Editing a nanobody against a DUF3892 protein

The target is a bacterial DUF3892 domain-containing protein: MADVQVTCINKPHRDSKHESITHLGGTTWRWPRQDVVDSINAKTNTFYTLVDGKRANVGVVDGPNGQYLRTYADGVWNDNLLALPECSA

The starting nanobody, numbered sequentially like the target: EVQLVESGGGLVQPGGSLRLSCAASGFTISTYGMAWFRQAPGKEREGVSGIYTGVGPAYYADSVKGRFTISSDNAKNTVYLQMNSLRPEDTAVYYCARAAEGQRYKSFKITFDYWGKGTLVTVSS

Folding the sequences together gives this model.
Amino acid sequence: MADVQVTCINKPHRDSKHESITHLGGTTWRWPRQDVVDSINAKTNTFYTLVDGKRANVGVVDGPNGQYLRTYADGVWNDNLLALPECSA
Amino acid sequence: EVQLVESGGGLVQPGGSLRLSCAASGFTISTYGMAWFRQAPGKEREGVSGIYTGVGPAYYADSVKGRFTISSDNAKNTVYLQMNSLRPEDTAVYYCARAAEGQRYKSFKITFDYWGKGTLVTVSS
Repeated sequence: MADVQVTCINKPHRDSKHESITHLGGTTWRWPRQDVVDSINAKTNTFYTLVDGKRANVGVVDGPNGQYLRTYADGVWNDNLLALPECSA
Repeated sequence: EVQLVESGGGLVQPGGSLRLSCAASGFTISTYGMAWFRQAPGKEREGVSGIYTGVGPAYYADSVKGRFTISSDNAKNTVYLQMNSLRPEDTAVYYCARAAEGQRYKSFKITFDYWGKGTLVTVSS
């Protein structure tokens, strides 16, 4: 099981919330949100962010419009995914 | 010149294990997606597992999930497939392939531009 750093996201607008993240990525990869959700649920990878030197894990959240992703550290959800830059084309 | 050389295939009993290696030359694996495919006699070639090397994610066909593990050693420029709990239906020639530059998706249907010659795995009593 790989432990994968997420370094970028895609979303429709800079003010978009977690539910609107469409892709997560890194230097060599960019996956639709659903593929990351499926990978976490199947336990094939773990994903994390590193913001200001602090690790936060990516977890699956059940929302009213479907599953989405947020980060958490020490059992507390946070907004580290939204702090990441846009994945390049 | 880009080359992919598979090794580690052989004859193994059901329930056994094998580790396949794919030694890459002519490029650095850490910037590409890499995958294993297999083809059994009389069947179409199918994806087995892929990885975005470096610190990227791995993915698996449903038929091997939980039994097979893909990994890479970037210092050795090599990708591995650890195959556990082998079944007769895993009998096939296994091929290593490189995703074309710029391919980033979780898919066996993206473009793979270089292929190895394959290594035979036979699972039989």

All structures and binding outcomes here are computer predictions, not measurements.

1. Q: Would P57L in CDR2 and R104G in CDR3 make the binder better? A: Probably not; it looks far worse than the incumbent, our starting design. The binder's Pro57 lies against target Val4, Trp29, Trp31 and Phe47. Its Arg104 runs along target Thr28, Trp29 and Arg30, sharing a backbone-to-backbone hydrogen bond with Arg30. The variant has no reliable pose, perhaps because losing a rigid ring and a long side chain loosens both loops.

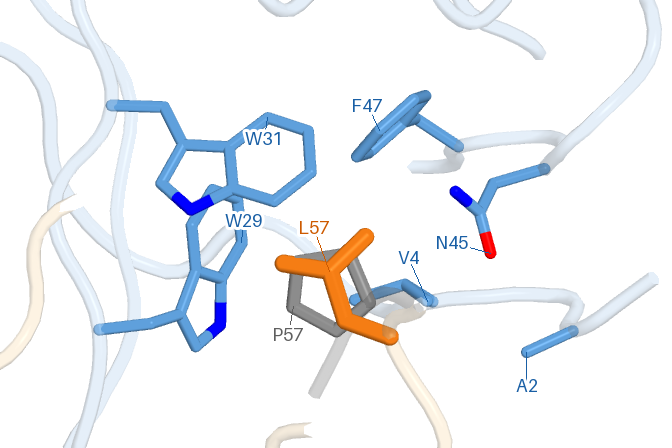
P57L near target Val4, Trp29, Trp31 and Phe47, with the old side chain gray, the new one orange and the target's residues blue. These views use one predicted model apiece and draw its polar contacts as dashes; the text counts only contacts that most of the models share.

2. Q: Are V55L and P57Q, both in CDR2, neutral for binding? A: No, they are predicted to be very detrimental. Binder Val55 only grazes target Val4 and Gln5, whereas Pro57 meets a hydrophobic patch that may suit polar glutamine poorly. No convincing complex emerges, and either edit could be responsible.

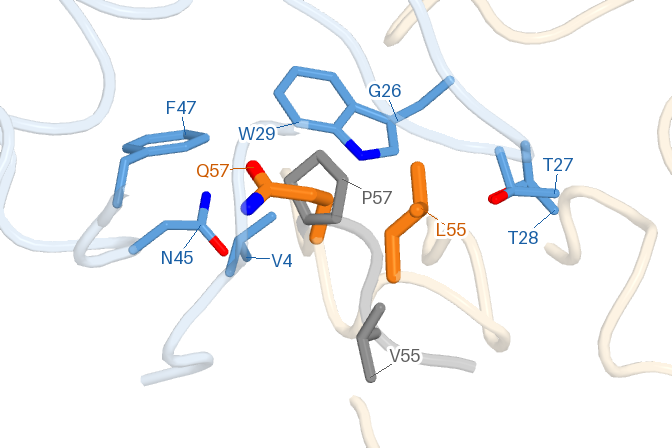
V55L and P57Q, overlaid on the incumbent's pose, near target Val4, Trp29 and Phe47.

3. Q: Would P57S and A58V in CDR2 hurt how this binder sticks to the target? A: Yes, they are predicted to hurt badly, and the pose becomes uncertain. Serine offers the target's aromatic rings less nonpolar surface than proline does. Branched valine might also disturb the hydrogen bond from the binder's Ala58 backbone to target Asn45.

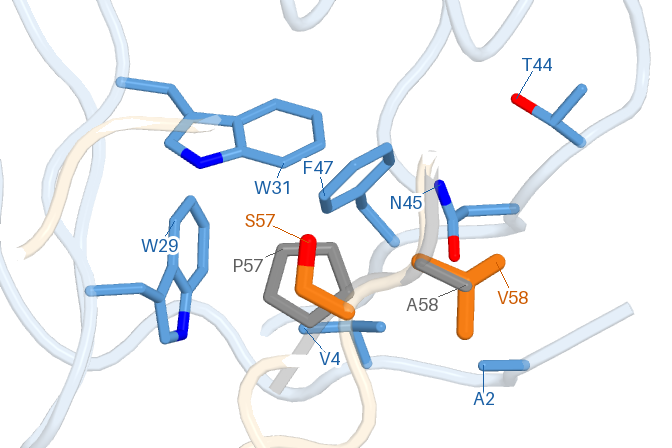
P57S and A58V, overlaid on the incumbent's pose, near target Trp29, Trp31, Asn45 and Phe47.

4. Q: Does binding rise after P57L and R104K? A: No, predicted binding falls. The binder's Leu57 keeps proline's partners and adds target Asn45, while Lys104 keeps arginine's and adds a hydrogen bond to the target's Thr27 backbone. Binder Val55 gains target Val4 and Trp29, but Tyr52 loses Thr28 and Trp29, suggesting that CDR2 sits differently. Only position 104 separates this from design 1, so alongside Leu57, lysine fares better than glycine.

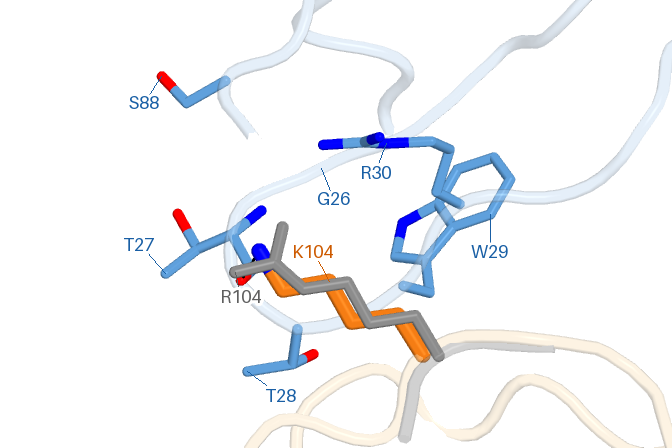
R104K beside target Thr27, Thr28, Trp29 and Arg30.

5. Q: Will the target be bound less tightly after A58M in CDR2 and K106P in CDR3? A: No, the prediction is more tightly. The binder's Met58 retains the backbone bond to target Asn45, and its longer side chain reaches Ala2. Pro106 meets target Trp31 and helical Asp35 as lysine did, so a positive charge seems dispensable here. Binder Tyr105 gains target Arg30, while Tyr52 loses Thr28. Added nonpolar contact or a stiffer CDR3 could explain the gain. Both edits enter the incumbent.

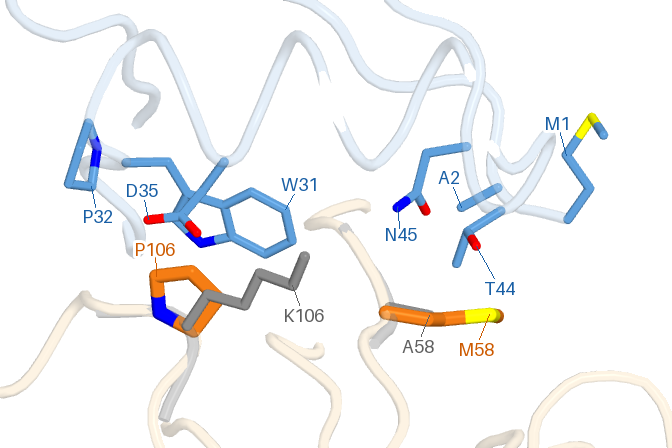
A58M and K106P with target Ala2, Trp31, Asp35 and Asn45.

6. Q: Is the variant with Y52F in CDR2 and R104K in CDR3 an improvement or a regression? A: A predicted improvement over the incumbent. The binder's Tyr52 met target Trp29; without the hydroxyl, Phe52 meets Trp31 too, plausibly a better fit against these rings. Lys104 lacks a backbone hydrogen bond to target Trp31 that arginine made in the incumbent, but gains the bond to Thr27's backbone and preserves the pairing with Arg30. The credit cannot be divided, and both edits are carried forward.

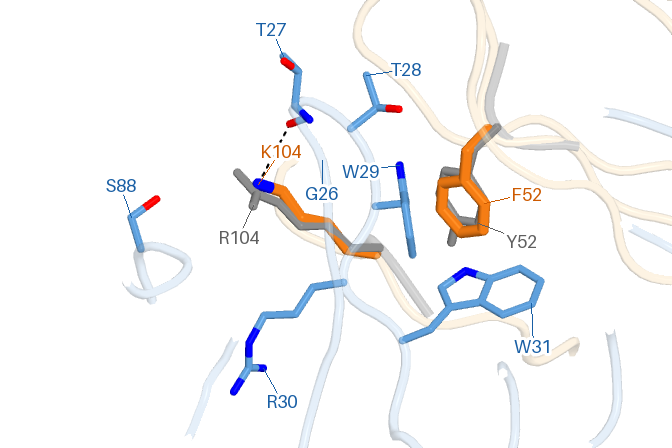
Y52F and R104K with target Thr27, Trp29, Arg30 and Trp31.

7. Q: Would F52M and M58L in CDR2 make the binder better? A: Probably not; it looks about unchanged. The binder's Met52 holds target Trp29 but trades Trp31 for Thr28. Leu58 keeps target Ala2 and the Asn45 bond, adding Met1. In CDR3, Tyr105 gains target Trp31 and a hydrogen bond to Asp35, while Pro106 exchanges Asp35 for Trp29. These shifts between hydrophobic alternatives seem to balance, and the incumbent stays.

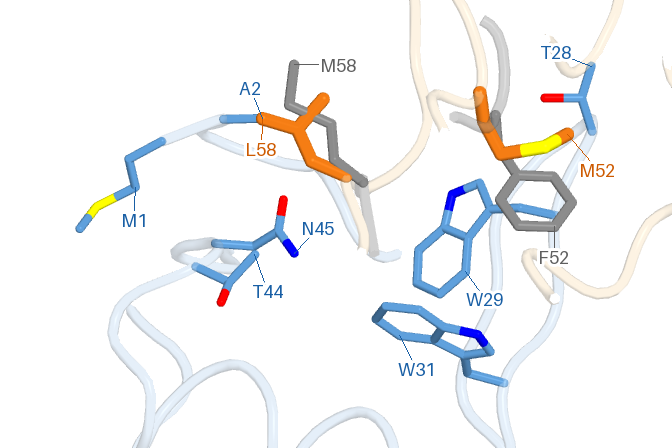
F52M and M58L near target Met1, Ala2, Thr28 and Trp29.

8. Q: Is the CDR2 pair F52L and G56S neutral for binding? A: No, it is modelled as strongly detrimental, with no dependable pose. Branched leucine may fit target Trp29 and Trp31 less well than phenylalanine or flexible methionine. Binder Gly56 merely brushes target Ala2, Val4 and Trp29, but serine could crowd that spot or restrict the loop's backbone.

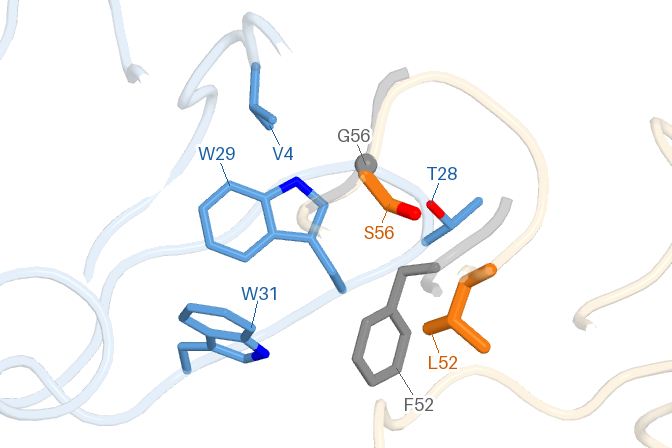
F52L and G56S near target Val4, Trp29 and Trp31.

9. Q: Would F52L in CDR2 with Y105F in CDR3 hurt binding? A: Yes, a large loss is predicted, and the binder finds no clear placement. In the incumbent, Tyr105 hydrogen-bonds to target Arg30 and rests against Pro32; phenylalanine keeps its ring but lacks its hydroxyl. Leu52 is shared with design 8, which makes it a suspect, though it never appears alone.

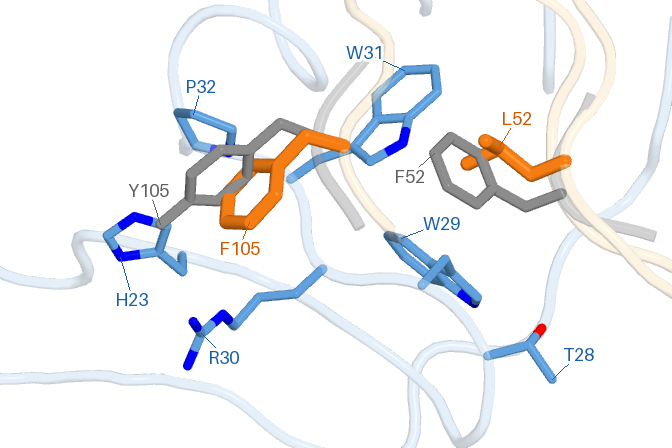
F52L and Y105F near target Trp29, Arg30, Trp31 and Pro32.

10. Q: Does binding rise after Y105M and P106I in CDR3? A: No, it is predicted to fall sharply. Methionine removes the binder's polar group near target Arg30, and isoleucine removes proline's backbone constraint beside Trp31 and Asp35. Either might matter, but the pose is too uncertain to tell.

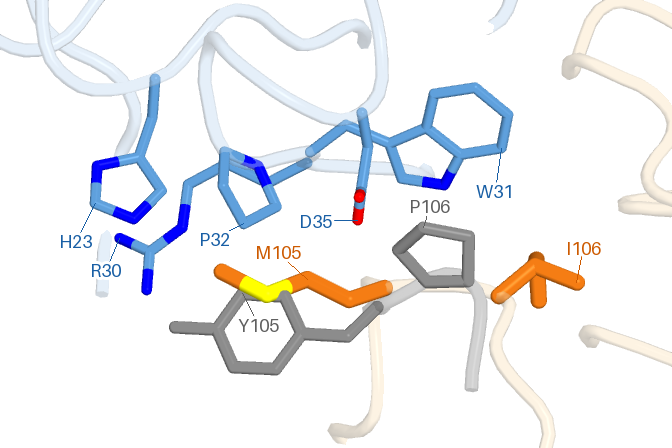
Y105M and P106I near target Arg30, Trp31, Pro32 and Asp35.

11. Q: Will the target be bound less tightly after F52Y and P57L in CDR2? A: Yes, much less tightly, the model predicts. The binder's restored Tyr52 leaves target Trp29 and only skims Thr28 and Trp31. Leu57 again keeps proline's partners and adds Asn45, binder Val55 gains target Trp29, and Met58 slides from Ala2 to Met1. As in design 4, leucine may reach the patch at the cost of unseating position 52.

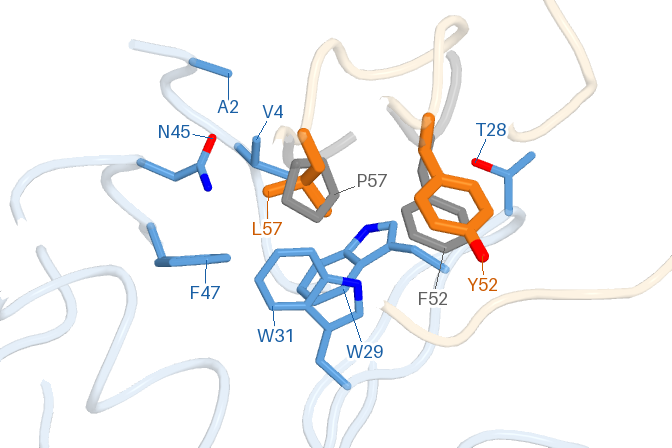
F52Y and P57L with target Val4, Trp29, Trp31 and Phe47.

12. Q: Do F52D and P57G in CDR2 amount to an improvement or a regression? A: A large predicted regression, without a trustworthy pose. Both binder rings that met target Trp29 and Trp31 are gone. Aspartate is costly to bury against nonpolar surface, and glycine adds flexibility while filling no space, so both plausibly contribute.

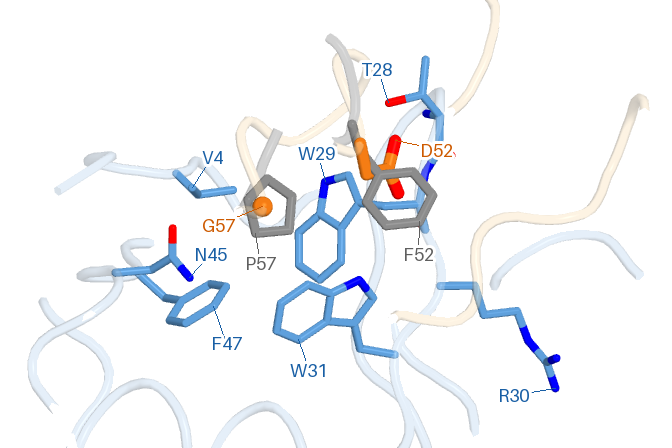
F52D and P57G, overlaid on the incumbent's pose, near target Val4, Trp29, Trp31 and Phe47.

13. Q: Would Y32Q in CDR1 and F52K in CDR2 make the binder better? A: Probably not; it looks much worse. Binder Tyr32 had a faint contact with target Thr28, and glutamine has no lasting one. Lys52 still reaches target Trp29 but loses Trp31. Met52 lost it too in an on-par design, so lysine's charge, or the loss of Tyr32, may matter more.

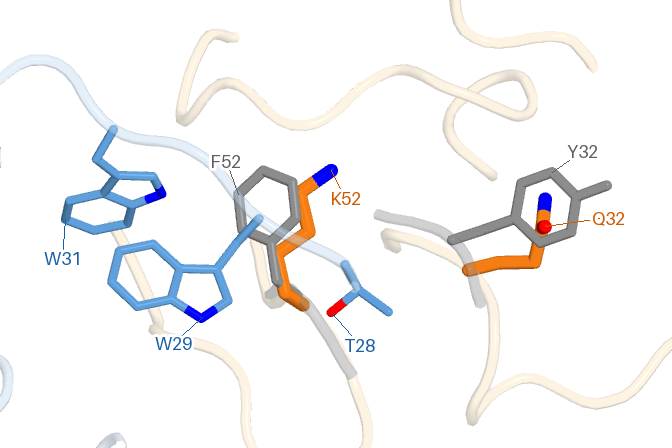
Y32Q and F52K near target Thr28, Trp29 and Trp31.

14. Q: Are F52W and T53V in CDR2 neutral for binding? A: No, they are expected to be highly detrimental. The binder's Trp52 keeps both target tryptophans and adds contact with Thr28, including a hydrogen bond to its backbone. Val53 loses only threonine's light touch on that residue. The contacts do not explain so large a drop.

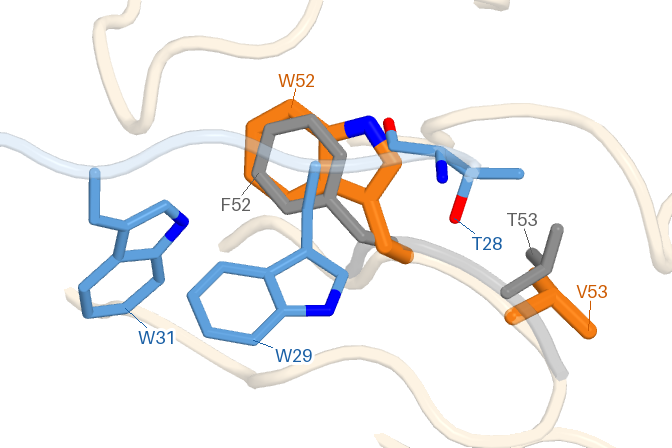
F52W and T53V near target Thr28, Trp29 and Trp31.

15. Q: Would F52A in CDR2 and K104P in CDR3 hurt the binder's hold? A: Yes, they are predicted to hurt severely, leaving no credible pose. Alanine is probably too short to span target Trp29 and Trp31. Proline lacks lysine's reach toward target Thr27 and has no backbone NH, which could disrupt the pairing with Arg30.

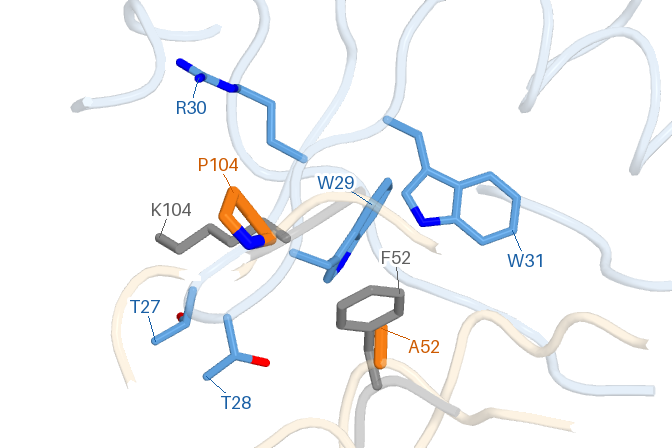
F52A and K104P near target Thr27, Trp29, Arg30 and Trp31.

16. Q: Does binding rise after T31D in CDR1 and Y105E in CDR3? A: Yes, predicted binding rises, and both edits join the incumbent. The binder's Asp31 only grazes target Thr28, as threonine did. Glu105 gives up tyrosine's hydrogen bond to target Arg30 and sits loosely by Arg30, Trp31 and Pro32. These contacts do not account for the gain. Attraction between glutamate and Arg30 is conceivable, but no salt bridge is seen and neither edit is tested alone.

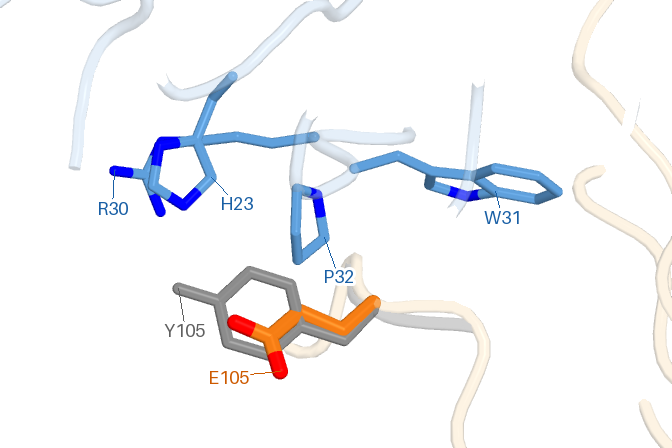
Y105E near target Arg30, Trp31 and Pro32.

Design 16 is the best overall, with a confidently modelled interface and far better predicted binding than the start. It carries T31D, Y52F, A58M, R104K, Y105E and K106P.

Its sequence: EVQLVESGGGLVQPGGSLRLSCAASGFTISDYGMAWFRQAPGKEREGVSGIFTGVGPMYYADSVKGRFTISSDNAKNTVYLQMNSLRPEDTAVYYCARAAEGQKEPSFKITFDYWGKGTLVTVSS

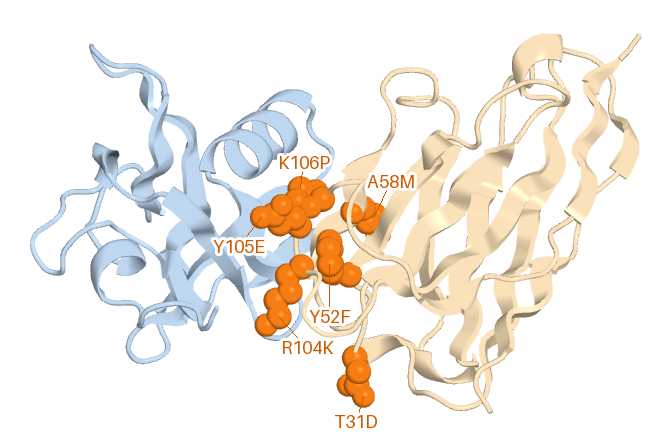
The final complex, with the target pale blue, the binder pale orange and the side chains that differ from the start as orange spheres.

What does this target want? Since every edit came paired, the lessons are inferences, but the predictions favor covering its strand residues Trp29 and Trp31 with nonpolar side chains. In CDR2, that means Pro57, which also meets target Val4 and Phe47, and phenylalanine at 52. Methionine or leucine at 58 reaches target Ala2 while the backbone bonds to Asn45, and Met52 is tolerated alongside Leu58. Binder Tyr59 and framework Tyr60, never edited, rest against target Trp31 and Thr44 respectively.

In CDR3, the predictions favor a long side chain at 104, with lysine reaching the target's Thr27 backbone and the main chain pairing with Arg30. They also favor proline at 106, against target Trp31 and Asp35. Glu105 and CDR1's Asp31 do well together despite little direct contact.

The predictions argue against replacing Pro57, against charged, tiny, leucine or tryptophan side chains at 52, and against glycine or proline at 104. Extra contacts alone are a poor guide, since Leu57 and Trp52 both add them in designs predicted to bind worse.